Variants of a minibinder against a halobacterial phosphatase domain

The target was a tyrosine specific protein phosphatases domain-containing protein from Halobacteria, possibly a single domain of it: MPDVHNRESGAGAHRLAPATPDEEYVYGACSPGWHSAADRSYALADWIAVARANDIERVCSLLPGDQSPGDPEVAGYTDAFGEDNVLHAPIPDGRLACPALLKREVLPFLADAVEADERVVVHCLDGMGRTGQVLAAWLAHDRDYAPEEAIEAVEETGRQPREPVREGNASEQELRDLLTVVR

The starting design was a 93-residue minibinder: MTRRERRFQELLEYLSPEQREQFLALLDRASRGELSDEEYESLERDAEAFFETLGDDELEAVEILVSFAYRMADGRYSEALRRDYEEYRRRNR

This is the structural model for those sequences.
Amino acid sequence: MPDVHNRESGAGAHRLAPATPDEEYVYGACSPGWHSAADRSYALADWIAVARANDIERVCSLLPGDQSPGDPEVAGYTDAFGEDNVLHAPIPDGRLACPALLKREVLPFLADAVEADERVVVHCLDGMGRTGQVLAAWLAHDRDYAPEEAIEAVEETGRQPREPVREGNASEQELRDLLTVVR
Amino acid sequence: MTRRERRFQELLEYLSPEQREQFLALLDRASRGELSDEEYESLERDAEAFFETLGDDELEAVEILVSFAYRMADGRYSEALRRDYEEYRRRNR
């Protein structure tokens, strides 16, 4: 009999993990194909399968159009999750989100999932900078973290919410202000 | 209609009919293939003049609209107008 505890079944694949170890609903990930050796069509199917195996019901993509040309991911996500359960909320690579996008689109989308008792994943390209930023915003918004605590908590999981600061595209104060505004 | 398309239409309703027409014209200009340096400079000037006519609620709606970096129904993308908005907000913080 094969071992039913096979740890290579895709747990942790695609950098799929909760915002913090204690988070039940809101997950981060990289995009399909970023850490996969497979071709793109298989990578998308595998990404969706891993998300479904972790009970993900909704998806928020942060990819701008130049990192997601065409809509093969949109069709795949729509077929798997339903068109009302997919949000495309682009954030330019290495930049801070616009505050209104987070306040009015992204955070309400995550909160709706939590209220429905459903898991939701946020992803960018590599799952580190933009994903980390949004997960920190979620902790500040809904989990009673101060902005600095939210950033540090996400960093402790290995993501990089400070990427826009490291890249020279934002100040530390601008990042803190963003998290304060979305609280 | 997709969620993004529905939200885009809802956000346009924050703008007056004249503002909506102006915004959509700017978006169309920004979405035409590769722009020359002269076209970028002209777009930047016209976009700034448009943003200066907006109140706080209208600017918030426009911020979301340009942030979507969405494809129009014909598959085009609008990065130039988003960059113009970001530059406007930086100067007017």

The site centered on the target helix bearing Ala100, Leu101, Arg104 and Glu105, with nearby loops contributing Gly65, Asp66, Asp84, Pro92 and Arg95. Binder helix 4 lay against this helix through Glu60, Glu63, Ile64, Ser67 and Phe68, while helices 1 and 5 added salt bridges. All structures and binding outcomes here were computed, and none was measured.

Trial 1 changed methionine 72 to glycine, and predicted binding was far better than for the starting design. In a binder loop, Met72 had made no lasting contact, and Gly72 only grazed target Asp66. The binder shifted, however: its Phe68 met target Ala89, its Tyr70 met target Pro92, and its Arg71 formed a backbone-to-backbone hydrogen bond with target Gly65. Glycine's flexibility may have let the loop settle against the target. This variant became the reference, the design on which further edits were made.

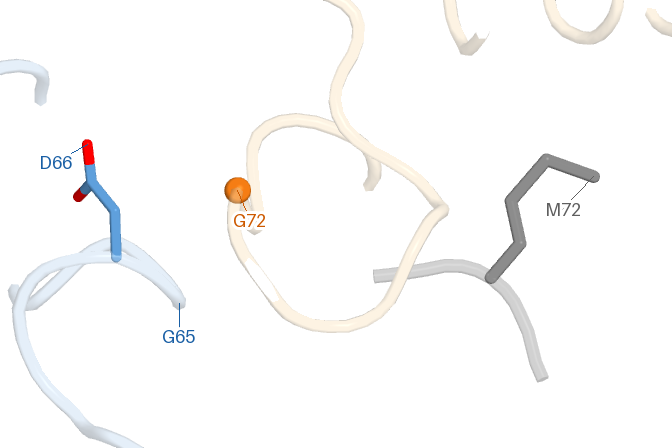
Methionine 72 (gray, old binder overlaid on the new pose) to glycine (orange), with target Gly65 and Asp66 in blue. Only one of the repeated predictions is pictured each time, with dashes for its possible hydrogen bonds; a bond that most other predictions lack is treated as absent in the text.

Trial 2 assessed tyrosine 14 to glutamate together with arginine 83 to aspartate; the variant was predicted to bind more strongly than the reference. On binder helix 1, Glu14 replaced a hydrogen bond to target Arg104 with a salt bridge. On helix 5, where Arg83 had lacked a steady partner, Asp83 paired with target Arg95. Binder Glu60 also gained a bridge to target Lys103. Acidic side chains plausibly suited this basic surface, though neither edit was tested alone. Both were carried forward.

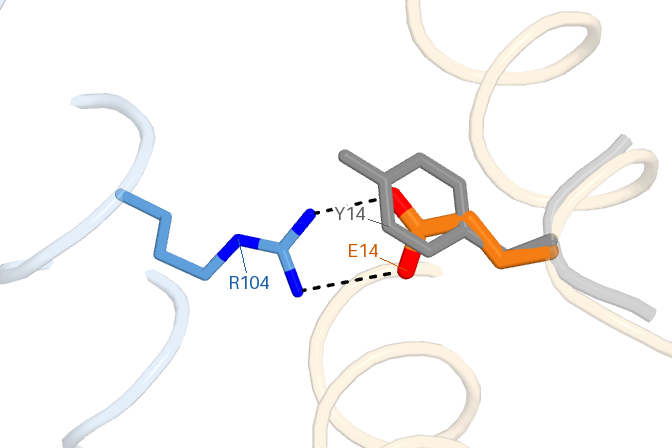
Tyrosine 14 to glutamate, beside target Arg104.

In trial 3, the call for serine 67 to aspartate was that predicted binding went down. Ser67 on binder helix 4 had rested against target Leu101, and Asp67 kept that contact while adding target Cys98. The cost of stripping water from a charge beside these nonpolar residues probably outweighed the added contact. Serine was retained.

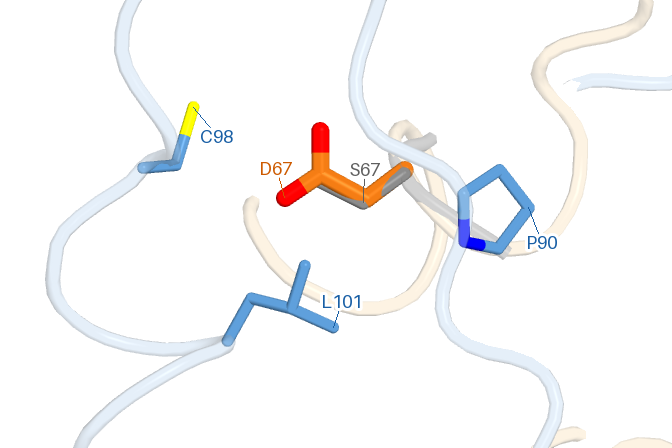
Serine 67 to aspartate, with target Pro90, Cys98 and Leu101.

Trial 4 combined alanine 61 to tryptophan with glutamate 63 to methionine, and the modelled effect on binding was strongly detrimental. On binder helix 4, Ala61 had brushed target Arg104, while Glu63 had lain against target Cys98 and Ala100 and hydrogen-bonded to the Ala100 backbone. The variant could not be placed reliably on the target, so crowding by tryptophan and loss of that bond remained conjectures. Neither edit was kept.

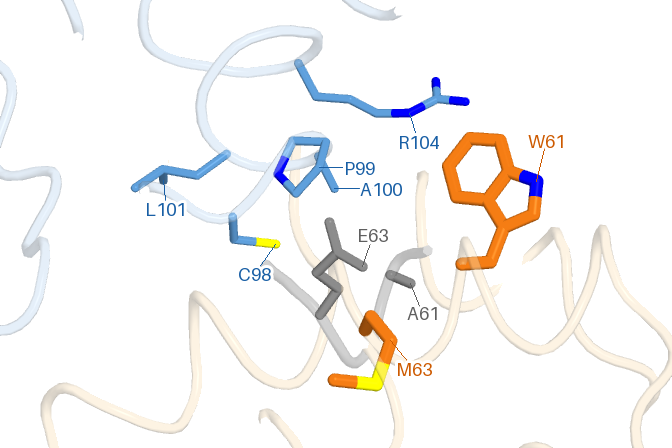
Alanine 61 to tryptophan and glutamate 63 to methionine, with target Cys98, Ala100 and Arg104.

In trial 5, the substitutions glutamate 63 to leucine and tyrosine 70 to leucine reduced predicted affinity. Binder Leu63 lost the hold on target Ala100 and only skimmed Cys98. In the binder loop, Leu70 kept target Pro90 and Pro92 and made a backbone hydrogen bond with Gly65, but gave up Pro64. Binder Phe68 also left target Ala89. Either edit could have been responsible, and both were dropped.

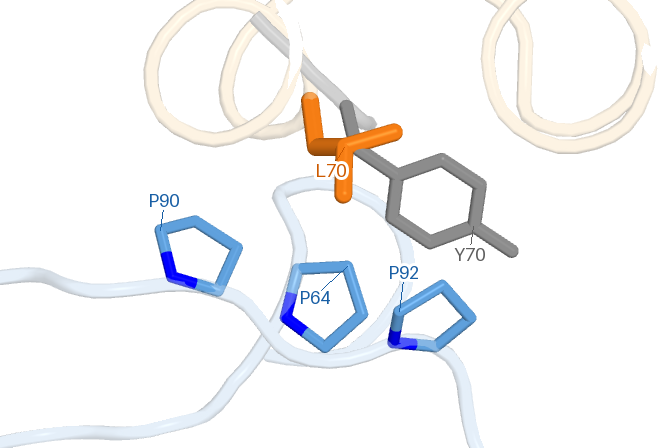
Tyrosine 70 to leucine, with target Pro64, Pro90 and Pro92.

For aspartate 74 to methionine, trial 6, computed binding was lower. Asp74 in the binder loop had touched target Asp66, whereas Met74 found no stable partner. Backbone hydrogen bonds from binder Arg71 and Ala73 to Asp66 disappeared, as did the contact of binder Phe68 with target Ala89. Aspartate, which may have helped shape the loop, stayed.

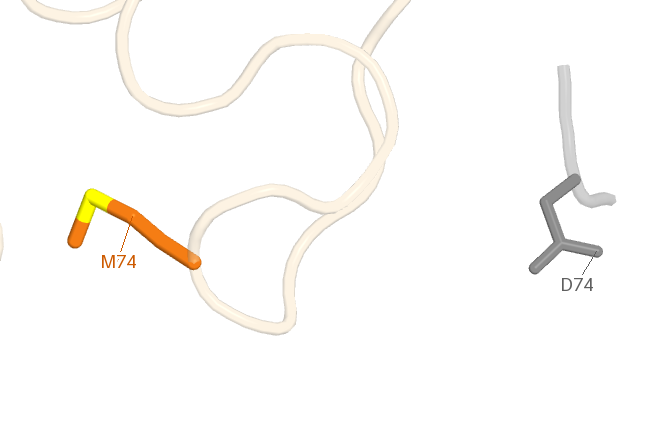
Aspartate 74 to methionine, with the old binder overlaid on the new pose and no target residue near enough to draw.

Trial 7, glutamine 9 to glutamate, was equivalent to the reference in predicted binding. Neither side chain engaged the target from this position on binder helix 1. A salt bridge between binder Arg90 and target Glu174 was lost without evident cost. The reference was unchanged.

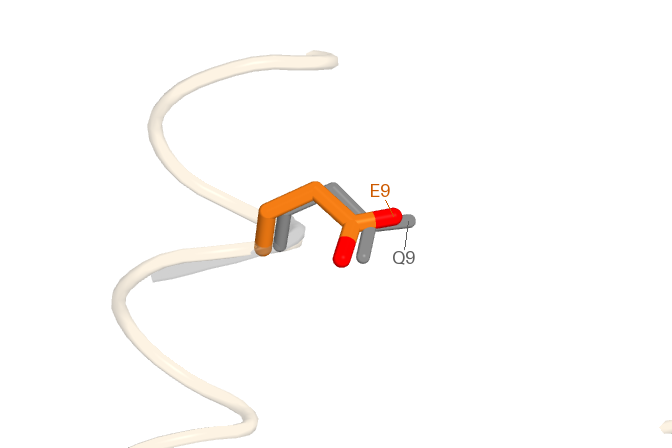
Glutamine 9 to glutamate, with no target residue in drawing range.

Trial 8 assessed arginine 89 to lysine; the variant was expected to bind about as strongly as the reference. Arg89 on binder helix 5 had only grazed target Pro99, so little seemed at stake when Lys89 made no regular contact. The backbone bond from binder Ala73 to target Asp66 also went. The edit was not adopted.

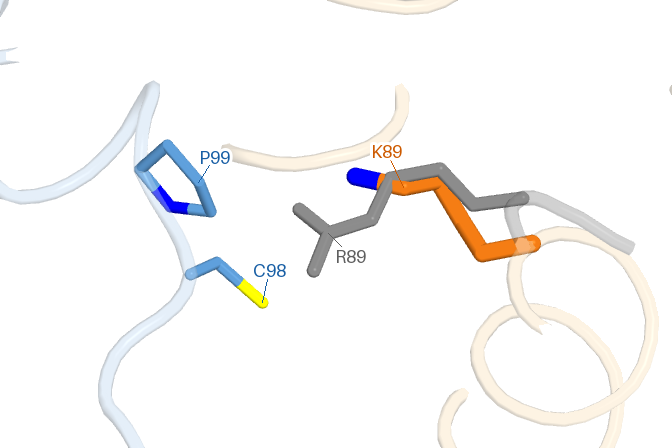
Arginine 89 to lysine, near target Cys98 and Pro99.

The call for trial 9, glutamate 63 to tyrosine, was that predicted binding fell sharply. Binder Tyr63 still touched target Cys98 but lost both the packing and the backbone hydrogen bond at Ala100. Binder Arg3, Arg4 and Glu60 also lost contacts with target Asp84, His88 and Arg104, respectively. This single edit suggested that the position needed a carboxylate to accept a hydrogen bond near the start of the target helix, consistent with the methionine and leucine variants. Glu63 stayed.

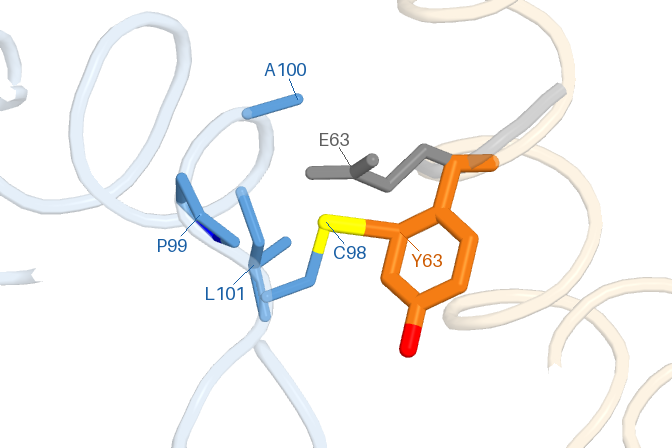
Glutamate 63 to tyrosine, with target Cys98, Pro99, Ala100 and Leu101.

In trial 10, the effect of arginine 3 to methionine on modelled binding was neutral. On binder helix 1, Met3 gave up a hydrogen bond to the target Asp84 backbone but touched that residue and still lay against Leu87 and Phe109. Its nonpolar chain apparently stood in for arginine's aliphatic stem. Binder Tyr70 lost target Pro64 and Pro92, and binder Arg71 its bond to target Asp66, with no clear penalty. The reference stood.

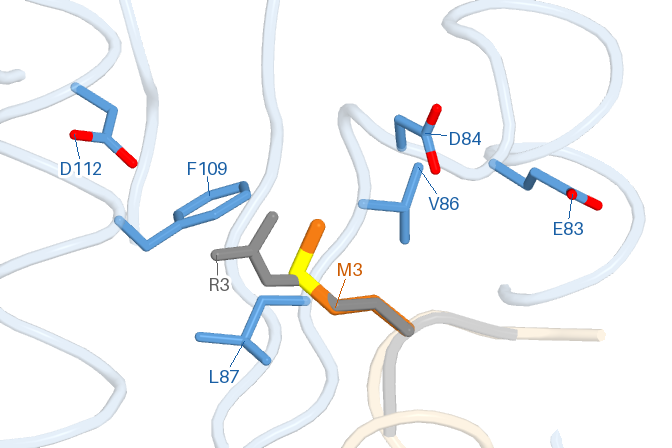
Arginine 3 to methionine, with target Asp84, Leu87 and Phe109.

The isoleucine 64 to valine substitution, trial 11, left predicted affinity about the same. From binder helix 4, the smaller valine still reached target Ala100, Leu101, Arg104 and Glu105, which probably explained the tolerance. Target Glu174 switched its salt bridge from binder Arg90 to Arg93. Isoleucine was retained.

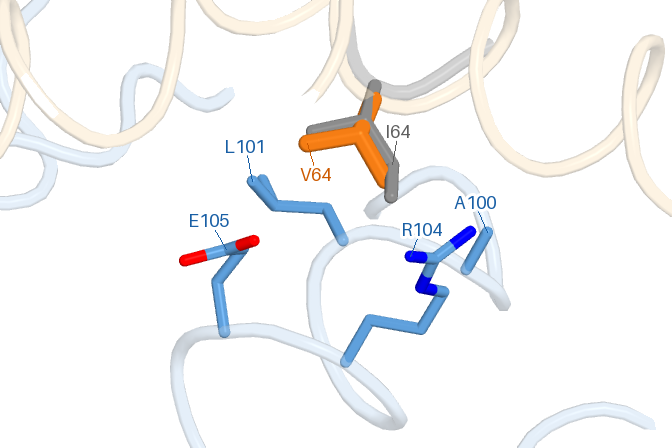
Isoleucine 64 to valine, with target Ala100, Leu101, Arg104 and Glu105.

For glutamate 60 to tyrosine, trial 12, predicted binding was lower. Glu60 on binder helix 4 had formed salt bridges with target Lys103 and Arg104, whereas Tyr60 kept only the contact with Ala100. A neutral ring seemed a poor substitute for that charge pairing, and the edit was discarded.

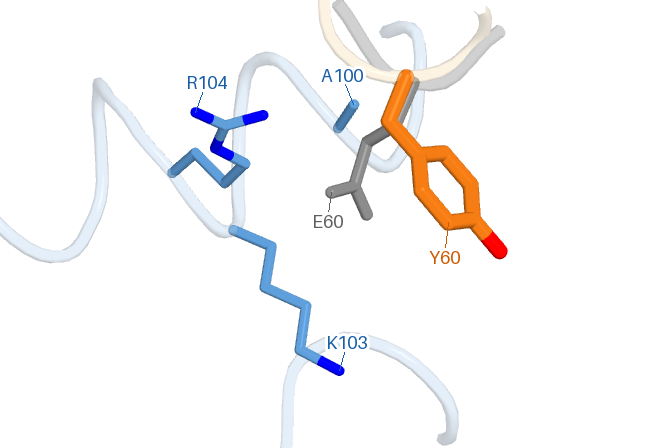
Glutamate 60 to tyrosine, with target Ala100, Lys103 and Arg104.

Trial 13, leucine 11 to lysine, came out worse than the reference in computed binding. Leu11 on binder helix 1 had lightly touched target Arg104 and Glu105. Lys11 brought a positive charge close to Arg104, and binder Ile64 lost contact with target Leu101. Repulsion was a likely cause, and leucine stayed.

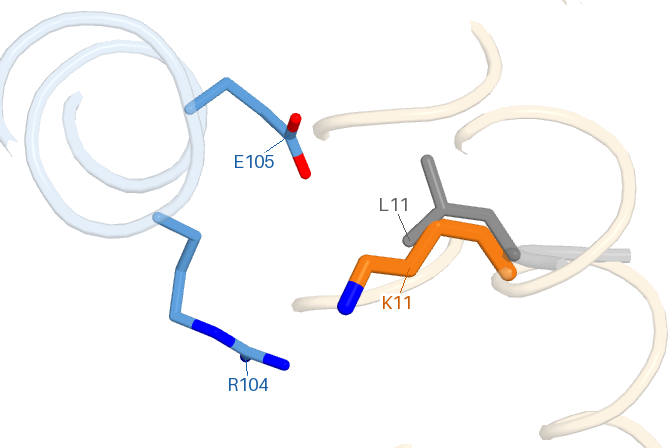
Leucine 11 to lysine, beside target Arg104 and Glu105.

Trial 14 assessed arginine 82 to tyrosine; the variant was predicted to bind more strongly than the reference. Arg82 on binder helix 5 had touched target Pro92 and hydrogen-bonded to the Leu96 backbone, but sat near the like charge of target Arg95. Tyr82 gave up that bond and nestled against Pro92, Arg95 and Cys98. Relief of repulsion and broader packing may both have helped. This variant became the reference.

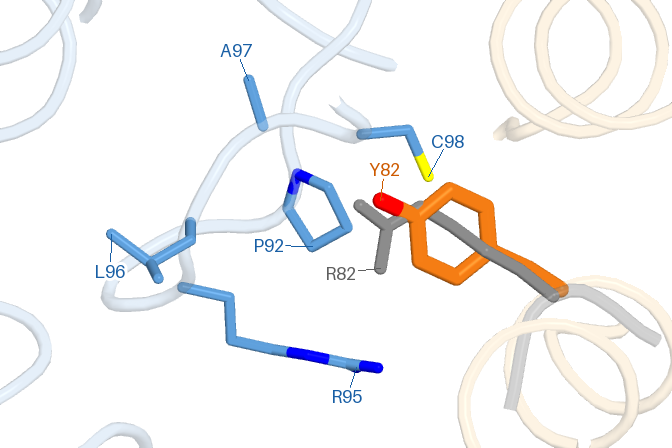
Arginine 82 to tyrosine, with target Pro92, Arg95, Leu96 and Cys98.

In trial 15, the call for arginine 7 to proline was that modelled binding dropped steeply. Arg7 on binder helix 1 had formed a salt bridge with target Glu105, despite lying near Arg104. Pro7 held no contact and the binder moved, breaking the bond from its Arg3 to target Asp84 and parting its Glu60 from target Arg104. Proline probably distorted the helix as well as removing the bridge. The edit was rejected.

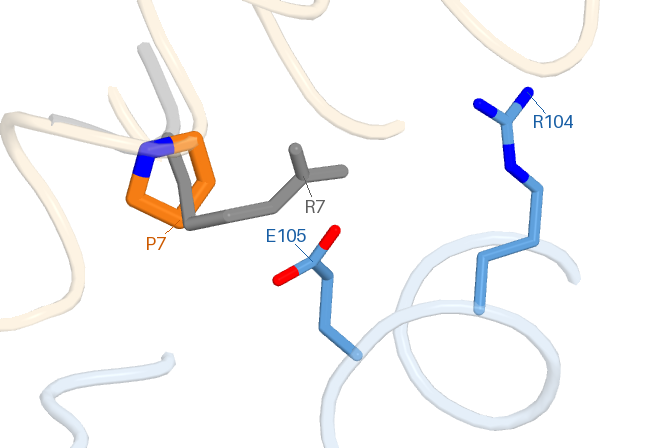
Arginine 7 to proline, with target Arg104 and Glu105.

The best design came from trial 14 and was predicted to bind far better than the start. It carried methionine 72 to glycine, tyrosine 14 to glutamate, arginine 83 to aspartate and arginine 82 to tyrosine: MTRRERRFQELLEELSPEQREQFLALLDRASRGELSDEEYESLERDAEAFFETLGDDELEAVEILVSFAYRGADGRYSEALYDDYEEYRRRNR

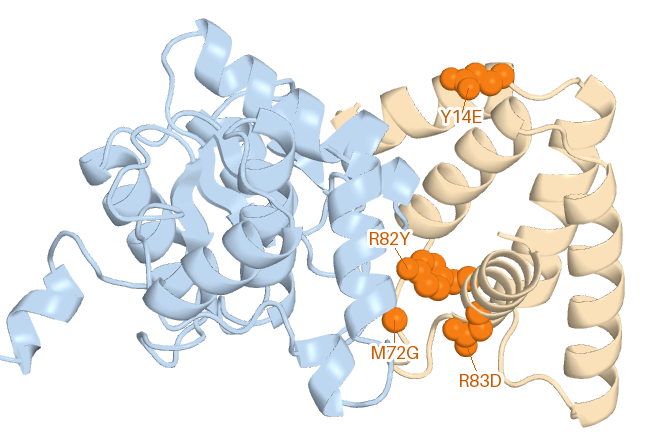
The final complex, with the target pale blue, the binder pale orange and side chains that differ from the start as orange spheres.

Overall, the predictions favored an uncharged binder center over target Ala100 and Leu101: isoleucine or valine at 64, serine at 67 and Phe68, which was never varied. Around it they favored binder Glu63 for the target Ala100 backbone, Arg7 for target Glu105, and acids facing target Arg95, Lys103 and Arg104, at binder position 60 and, tested jointly, 14 and 83. Tyrosine suited binder position 82, and the binder loop fared best with Gly72 and Asp74. Binder positions 3, 9 and 89 tolerated the edits tried. The predictions argued against lysine at 11 or arginine at 82 near the target's arginines, an acid at 67, uncharged replacements at 60 or 63, and proline at position 7 of helix 1.